# Minibinder recognition of an alphaproteobacterial gamma-glutamylcyclotransferase

The target is gamma-glutamylcyclotransferase from Alphaproteobacteria.

Target sequence: MTFLYFAYGSNMLTERLRARCKSAKPNGIAIAANHKLVFEKRSIDKSGKATLVRTEGVDTPGVVFEIAENERHCLDAFEGFKQDKPDDPTRYGRDDNFQIQLVASDSVTTATTYLANKSENGLKPYDWYLALLIAGAVQHGLDPDHIKNSETGQVR

Starting binder sequence: MSKKLDLSGLTRAALKVFAKAIIAYRKKRESKGLPPHMSREELIDLLAKILARYFGGADAEEIRKKLKAAKGNDEIFKYVEKALEE

All structures and effects on binding described here are computed, and none has been checked by experiment.

## Y25A

Tyr25, in the binder's first helix, lies against target Ile134, Val138 and Pro144 and hydrogen-bonds to Asp145. Y25A cuts it back to a methyl group.

The variant is predicted to bind far worse, and the starting design remains the current lead. No reliable binding arrangement emerges. Alanine probably cannot span the nonpolar patch that the ring covers, and it has no hydroxyl to offer.

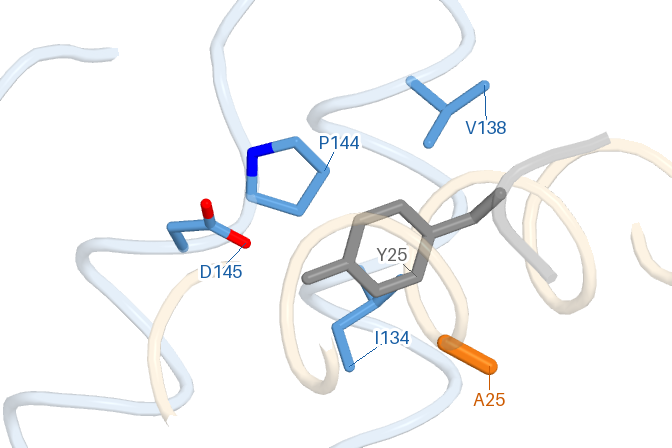
Y25A overlaid on the lead's pose, with the old side chain gray, the new one orange, and target Ile134, Val138, Pro144 and Asp145 blue. The close-ups each come from a single predicted structure, whose polar contacts are dashed; some don't hold up in repeat predictions, and the text doesn't count them.

## F18W

Phe18, also in the binder's first helix, rests on target Ala131, Leu132 and Ala135. F18W enlarges the ring and adds a hydrogen-bond donor.

This variant comes out behind in the prediction and is set aside. Trp18 keeps the same partners and adds a hydrogen bond to the backbone of target Ala131. The contacts alone do not explain the loss, though the larger indole may fit this helical surface less comfortably.

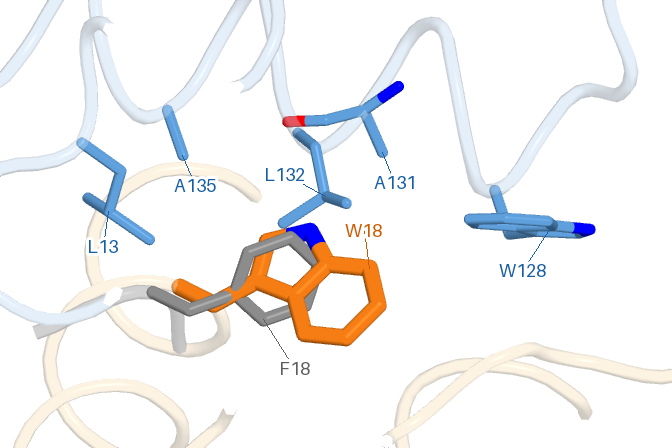
F18W among target Leu13, Trp128, Ala131, Leu132 and Ala135.

## K4Y

Lys4, in the binder's N-terminal loop, only grazes target Trp128. K4Y exchanges its flexible, charged chain for an aromatic ring.

The mutation is predicted to be strongly deleterious and is not kept. The binder can no longer be placed with confidence. So light a contact does not account for this, and an effect on the loop's conformation is only a possibility.

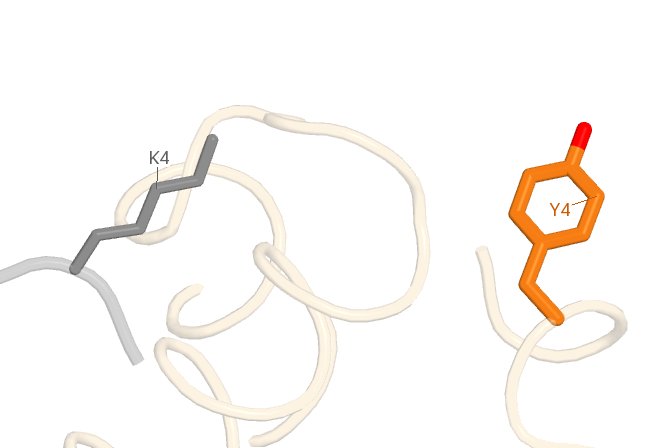
K4Y overlaid on the lead's pose, with no target residue near enough to be drawn.

## K4L/A21G/Y25K

Binder Lys4, at the edge of target Trp128, becomes leucine. In the first helix, Ala21, which touches target Ala135 and Val138, becomes glycine, and Tyr25, on the target's Ile134, Val138 and Pro144 patch, becomes lysine.

The modelled interface deteriorates sharply, leaving no dependable pose, and the current lead stands. Losing the tyrosine ring may suffice, as Y25A suggests, and glycine could also loosen the helix, but the effects cannot be separated.

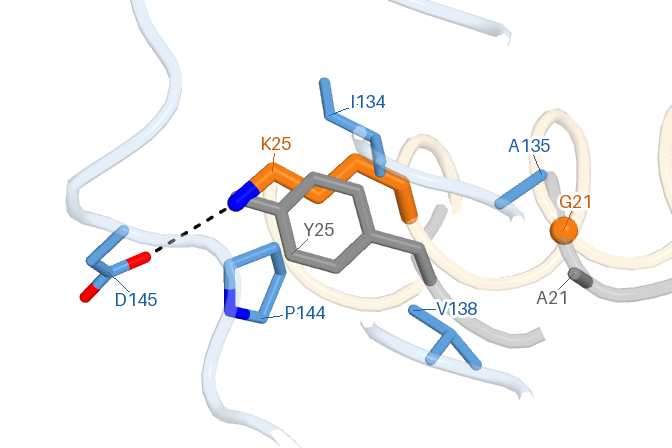
Y25K and A21G beside target Ile134, Ala135, Val138, Pro144 and Asp145.

## E42K

Glu42, in the binder's second helix, sits close to the similarly charged target Asp127. E42K reverses the charge on the binder's side.

The mutation is predicted to stabilize the complex, and the variant becomes the current lead. Lys42 forms a salt bridge with Asp127, although binder His37 loses its contact with target Ile134. The gain likely comes from relieving repulsion between carboxylates, from the new attraction, or from both.

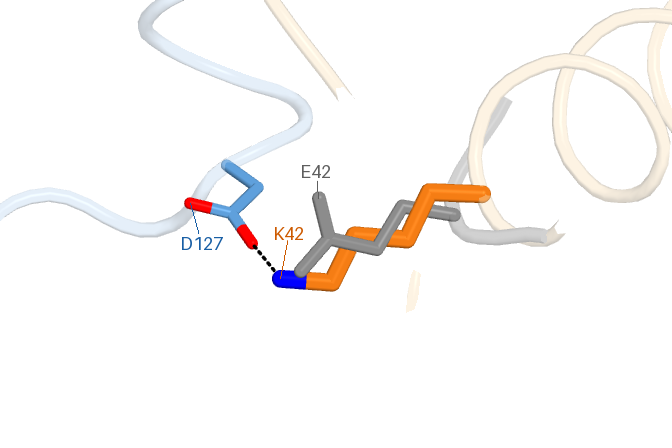
E42K facing target Asp127.

## A21L/I22V/K42L

In the binder's first helix, Ala21, against target Ala135 and Val138, grows to leucine, while Ile22, against target Ala131, shrinks to valine. Lys42, the salt-bridge partner of target Asp127, becomes leucine.

The variant is predicted to bind better and becomes the current lead, carrying all three mutations forward. Leu21 meets target Ala135 and Gln139, Val22 has no persistent contact, and Leu42 lies against Asp127. Binder His37 regains target Ile134, while binder Val17 loses target Leu13.

Leu21 may cover the target helix more fully, though no mutation can be credited alone. The salt bridge appears dispensable here, perhaps because leucine also avoids the original repulsion.

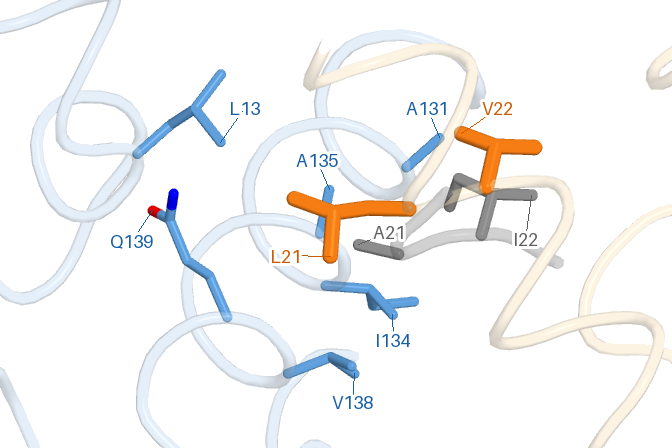
A21L and I22V with target Leu13, Ala131, Ile134, Ala135, Val138 and Gln139.

## F18I/L21S/A70K

Binder Phe18, on target Ala131, Leu132 and Ala135, becomes isoleucine, and Leu21, on target Ala135 and Gln139, becomes serine. Ala70, a binder loop residue without a steady partner, becomes lysine.

The combination comes out far behind in the prediction and is dropped. The binder shifts: Ile18 touches target Leu13, Leu132 and Ala135, and Ser21 touches Ala135 and Val138. Binder Tyr25 and Arg29 gain polar bonds to target Asp145, but Tyr25 leaves target Val138 and Val17 leaves target Glu15. Reduced hydrophobic bulk on the first helix is a plausible cause.

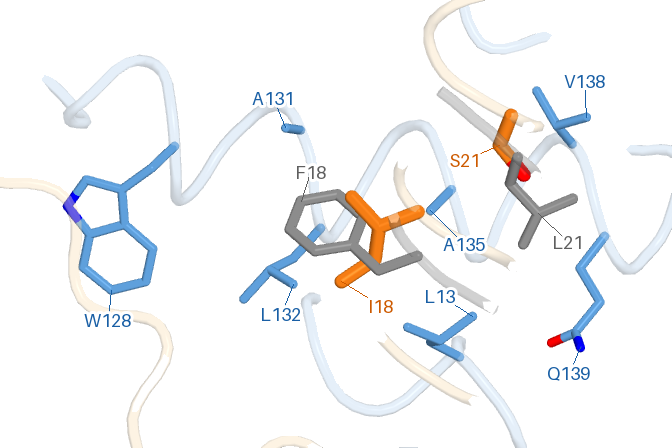
F18I and L21S with target Leu13, Ala131, Leu132, Ala135, Val138 and Gln139.

## K4E/L21S/L46I

In the current lead, Lys4 leans on target Tyr126 and makes a backbone hydrogen bond to Trp128; here it becomes glutamate. Binder Leu21, on target Ala135 and Gln139, becomes serine. Leu46 in the second helix, which brushes target Trp128 and Ala131, becomes isoleucine.

Predicted binding is much worse, so the lead is unchanged. Glu4 only skims Trp128, and Ile46 only Ala131. Ser21 contacts target Ala135 and Val138, hydrogen-bonding to the former's backbone, and polar bonds to target Asp145 return. These gains apparently cannot offset a looser loop and a smaller residue 21.

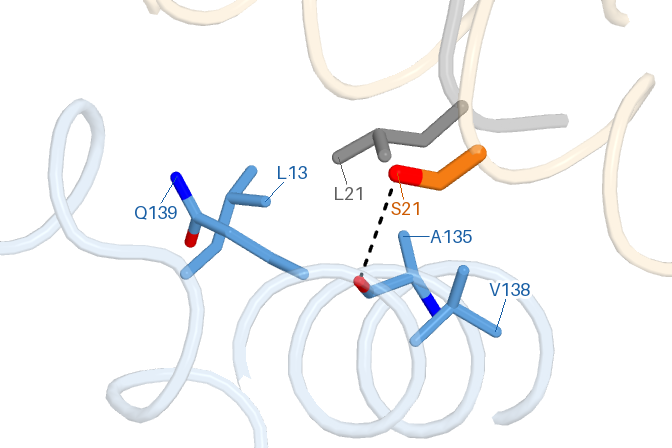
L21S near target Leu13, Ala135, Val138 and Gln139.

## D6M/L42Y/L46V

Binder Asp6, a loop residue against target Trp128, changes to methionine. In the second helix, Leu42, on target Asp127, changes to tyrosine, and Leu46, in faint contact with target Trp128 and Ala131, to valine.

Together they are predicted to destabilize the complex severely, and none is retained. The pose is too uncertain to reveal new contacts. All three lie around target Asp127 and Trp128, so a disturbed fit there is plausible.

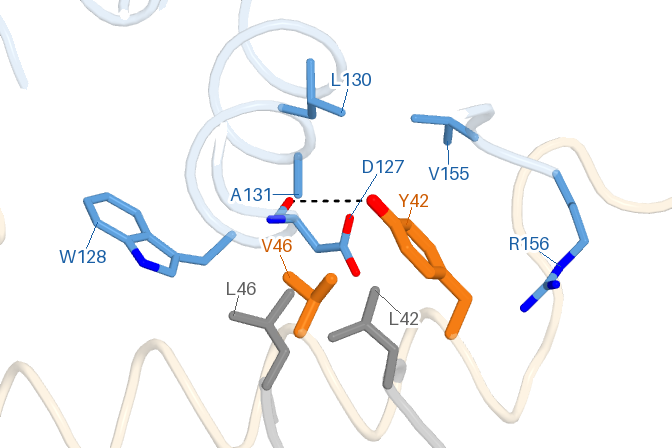
L42Y and L46V with target Asp127, Trp128, Leu130, Ala131, Val155 and Arg156.

## A14G/L21I/M38Y

In the binder's first helix, Ala14, against target Glu15, becomes glycine, and Leu21, against target Ala135 and Gln139, becomes isoleucine. Met38, a binder loop residue just reaching target Ala131, becomes tyrosine.

The modelled interface deteriorates, and the current lead stays. In a shifted pose, Gly14 scarcely meets Glu15, Ile21 adds target Val138, Tyr38 lies on target Ile134, and binder Arg29 pairs with target Asp145. Weaker packing and greater flexibility at the glycine may outweigh these additions, although that mutation is not isolated.

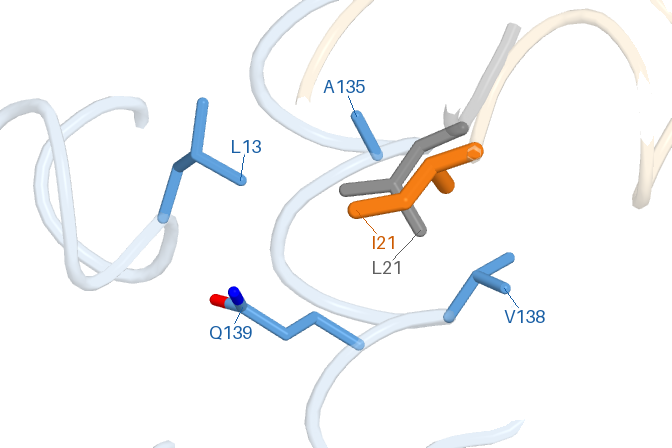
L21I alongside target Leu13, Ala135, Val138 and Gln139.

## M1Y/K4R/L10F

These mutations all fall in the binder's N-terminal loop. Met1, with no lasting contact, becomes tyrosine; Lys4, engaged with target Tyr126 and Trp128, becomes arginine; and Leu10, on target Arg16, becomes phenylalanine.

The variant is predicted to bind far worse and is discarded. Its position on the target is unresolved. Bulkier side chains may keep the loop from settling, but which one matters is unknown.

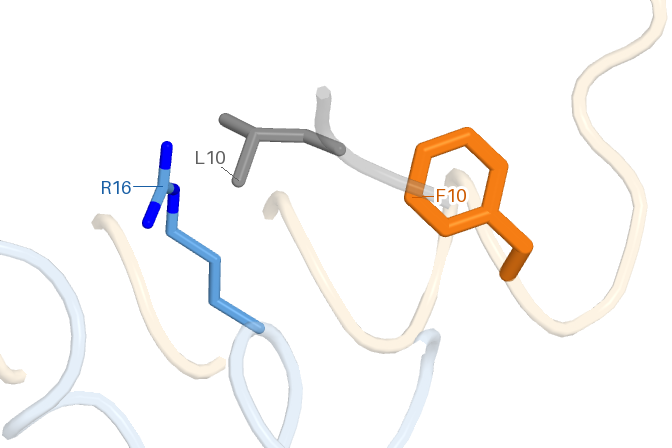
L10F overlaid on the lead's pose, next to target Arg16.

## M38V

Met38 lies in the loop between the binder's first two helices and makes only glancing contact with target Ala131. M38V substitutes a shorter, branched side chain.

The mutation is predicted to be highly deleterious, and methionine stays. No convincing bound arrangement is found. The slight contact does not explain a loss this large; methionine may instead help shape the binder's own loop.

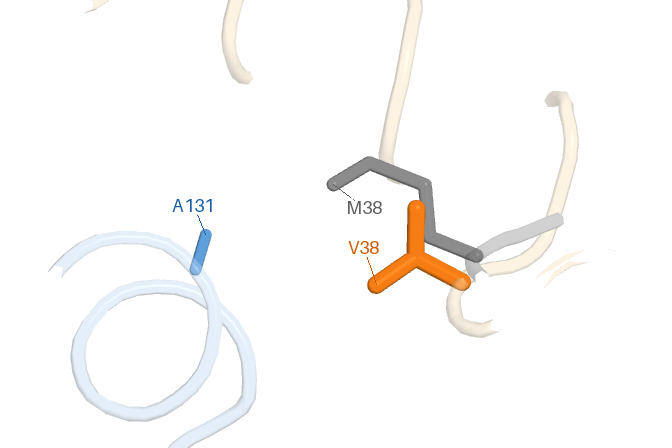
M38V near target Ala131.

## F18A

F18A removes the ring with which binder Phe18 covers target Ala131, Leu132 and Ala135.

The variant falls far behind the current lead in the prediction, with no trustworthy pose, and is not adopted. The target's small alanines probably leave a shallow hollow that a methyl group cannot fill. Taken with F18W, this suggests that phenylalanine is close to the preferred size.

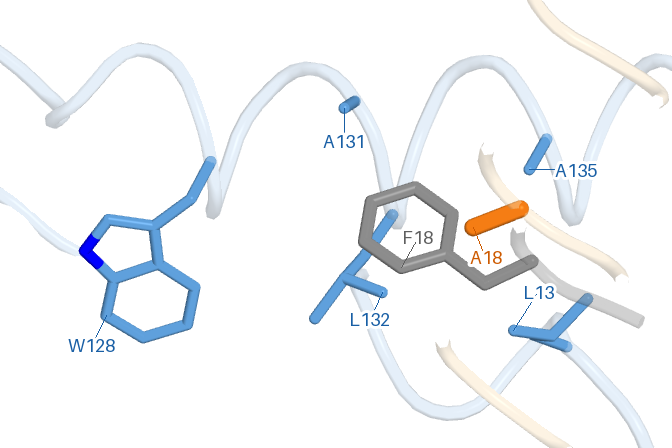
F18A opposite target Leu13, Trp128, Ala131, Leu132 and Ala135.

## L5M/L21Y/H37K

Binder Leu5, a loop residue on target Trp128, becomes methionine. Leu21, on target Ala135 and Gln139, becomes tyrosine, and His37, which reaches target Ile134 from the connecting loop, becomes lysine.

The set is predicted to destabilize the complex greatly and is left behind. The model gives no secure placement. Tyrosine might crowd the target helix, or lysine might suit Ile134 poorly, but neither is tested alone.

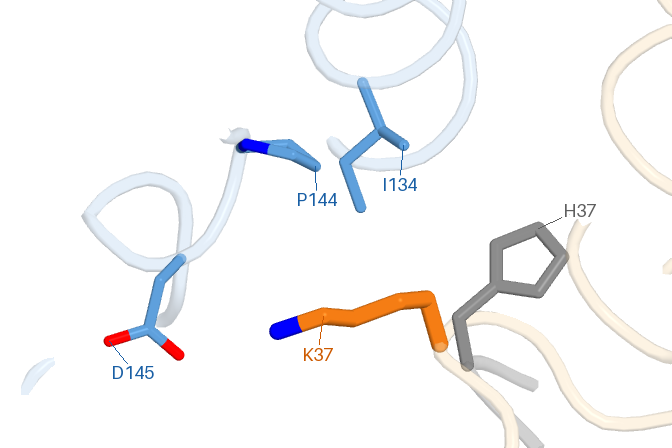
H37K overlaid on the lead's pose, with target Ile134, Pro144 and Asp145.

## M38F

M38F places an aromatic ring where binder Met38 lightly brushes target Ala131.

This variant is predicted to bind much worse, and the lead holds. Phe38 packs against both Ala131 and Ile134 of the target, so the contacts offer no explanation. Since valine also fares poorly, the loop may depend on methionine's flexible, unbranched shape more than on hydrophobicity alone.

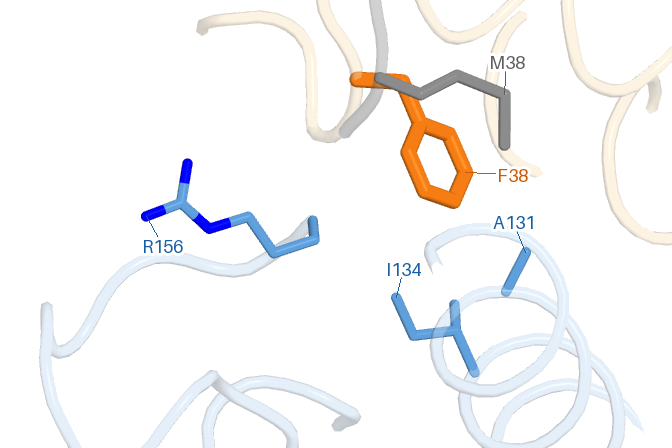
M38F with target Ala131, Ile134 and Arg156.

## H37L

Binder His37 rests against target Ile134. H37L replaces its polar ring with an aliphatic side chain.

The modelled interface deteriorates markedly, and histidine is retained. Leu37 still touches Ile134 and also reaches target Lys148, so no lost contact accounts for the result. Histidine's flat shape or polarity may better suit a loop beside charged target residues.

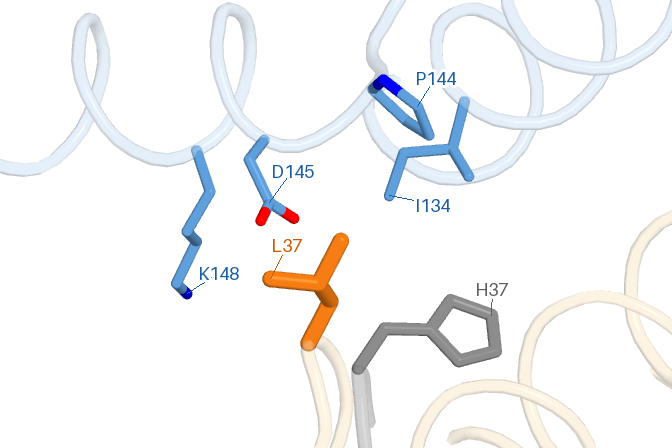
H37L among target Ile134, Pro144, Asp145 and Lys148.

## L10F/A14H/F18H

Binder Leu10, on target Arg16, becomes phenylalanine. Histidines replace both Ala14, on target Glu15, and Phe18, on target Ala131, Leu132 and Ala135.

The combination is predicted to be strongly deleterious and is not carried forward. No well-defined complex results. A polar ring on the nonpolar site is a likely contributor, given the sensitivity of position 18, though added bulk at positions 10 and 14 may also count.

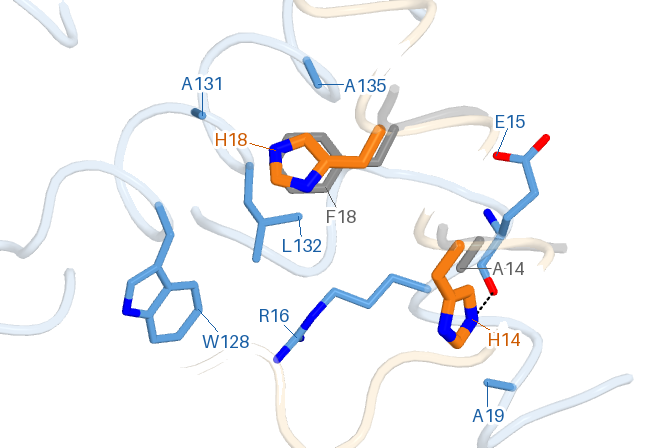
F18H and A14H with target Glu15, Arg16, Ala19, Ala131, Leu132 and Ala135.

## M1F/A13V/L21F

Binder Met1, which has no regular partner, becomes phenylalanine. In the first helix, Ala13, just within reach of target Glu15, becomes valine, and Leu21, on target Ala135 and Gln139, becomes phenylalanine.

The variant comes out far behind in the prediction, leaving the current lead in place. Its docking is uncertain. As with L21Y, an aromatic ring may be too large here, but both observations involve other mutations.

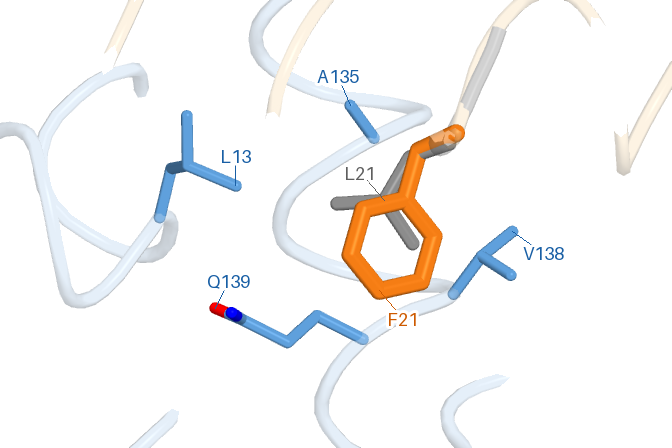
L21F beside target Leu13, Ala135, Val138 and Gln139.

## The resulting design and the target's preferences

The best design overall is A21L/I22V/E42L relative to the start. It is predicted to bind far better than the starting design, with a confidently modelled interface.

Final binder sequence: MSKKLDLSGLTRAALKVFAKLVIAYRKKRESKGLPPHMSRELLIDLLAKILARYFGGADAEEIRKKLKAAKGNDEIFKYVEKALEE

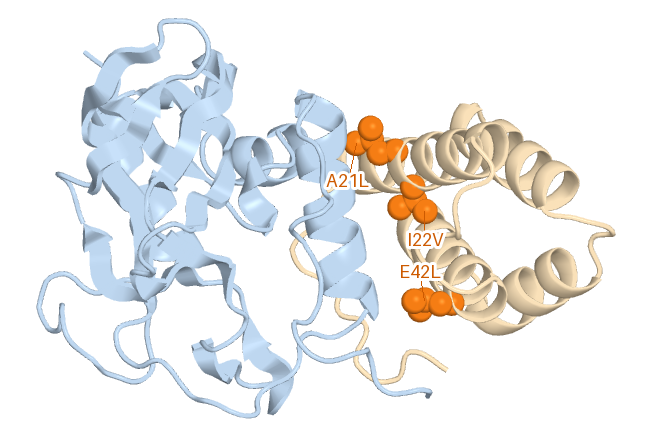
The whole final complex, with the target pale blue, the binder pale orange and the side chains changed by A21L/I22V/E42L as orange spheres.

The predictions favor a binder whose first helix lays well-sized hydrophobic side chains along the target helix from Ala131 to Gln139. Binder Phe18 suits Ala131, Leu132 and Ala135 better than alanine or tryptophan does, and Tyr25 supplies a ring for target Ile134, Val138 and Pro144. Leucine is favored at binder position 21, although that evidence comes only from combined mutations. At position 42, facing target Asp127, the predictions favor giving up the negative charge, for lysine or, together with A21L/I22V, for leucine.

Around this core, binder Lys4, Leu5 and Asp6 engage the target's Tyr126 and Trp128 region, while Leu10, Thr11, Ala14 and Val17 cover its Glu15, Arg16 and Ala19. The predictions favor keeping binder Lys4, His37 and Met38, where single substitutions are costly even when direct contact is light. They disfavor trading hydrophobic fit for polar bonds, and an added contact does not by itself improve modelled binding.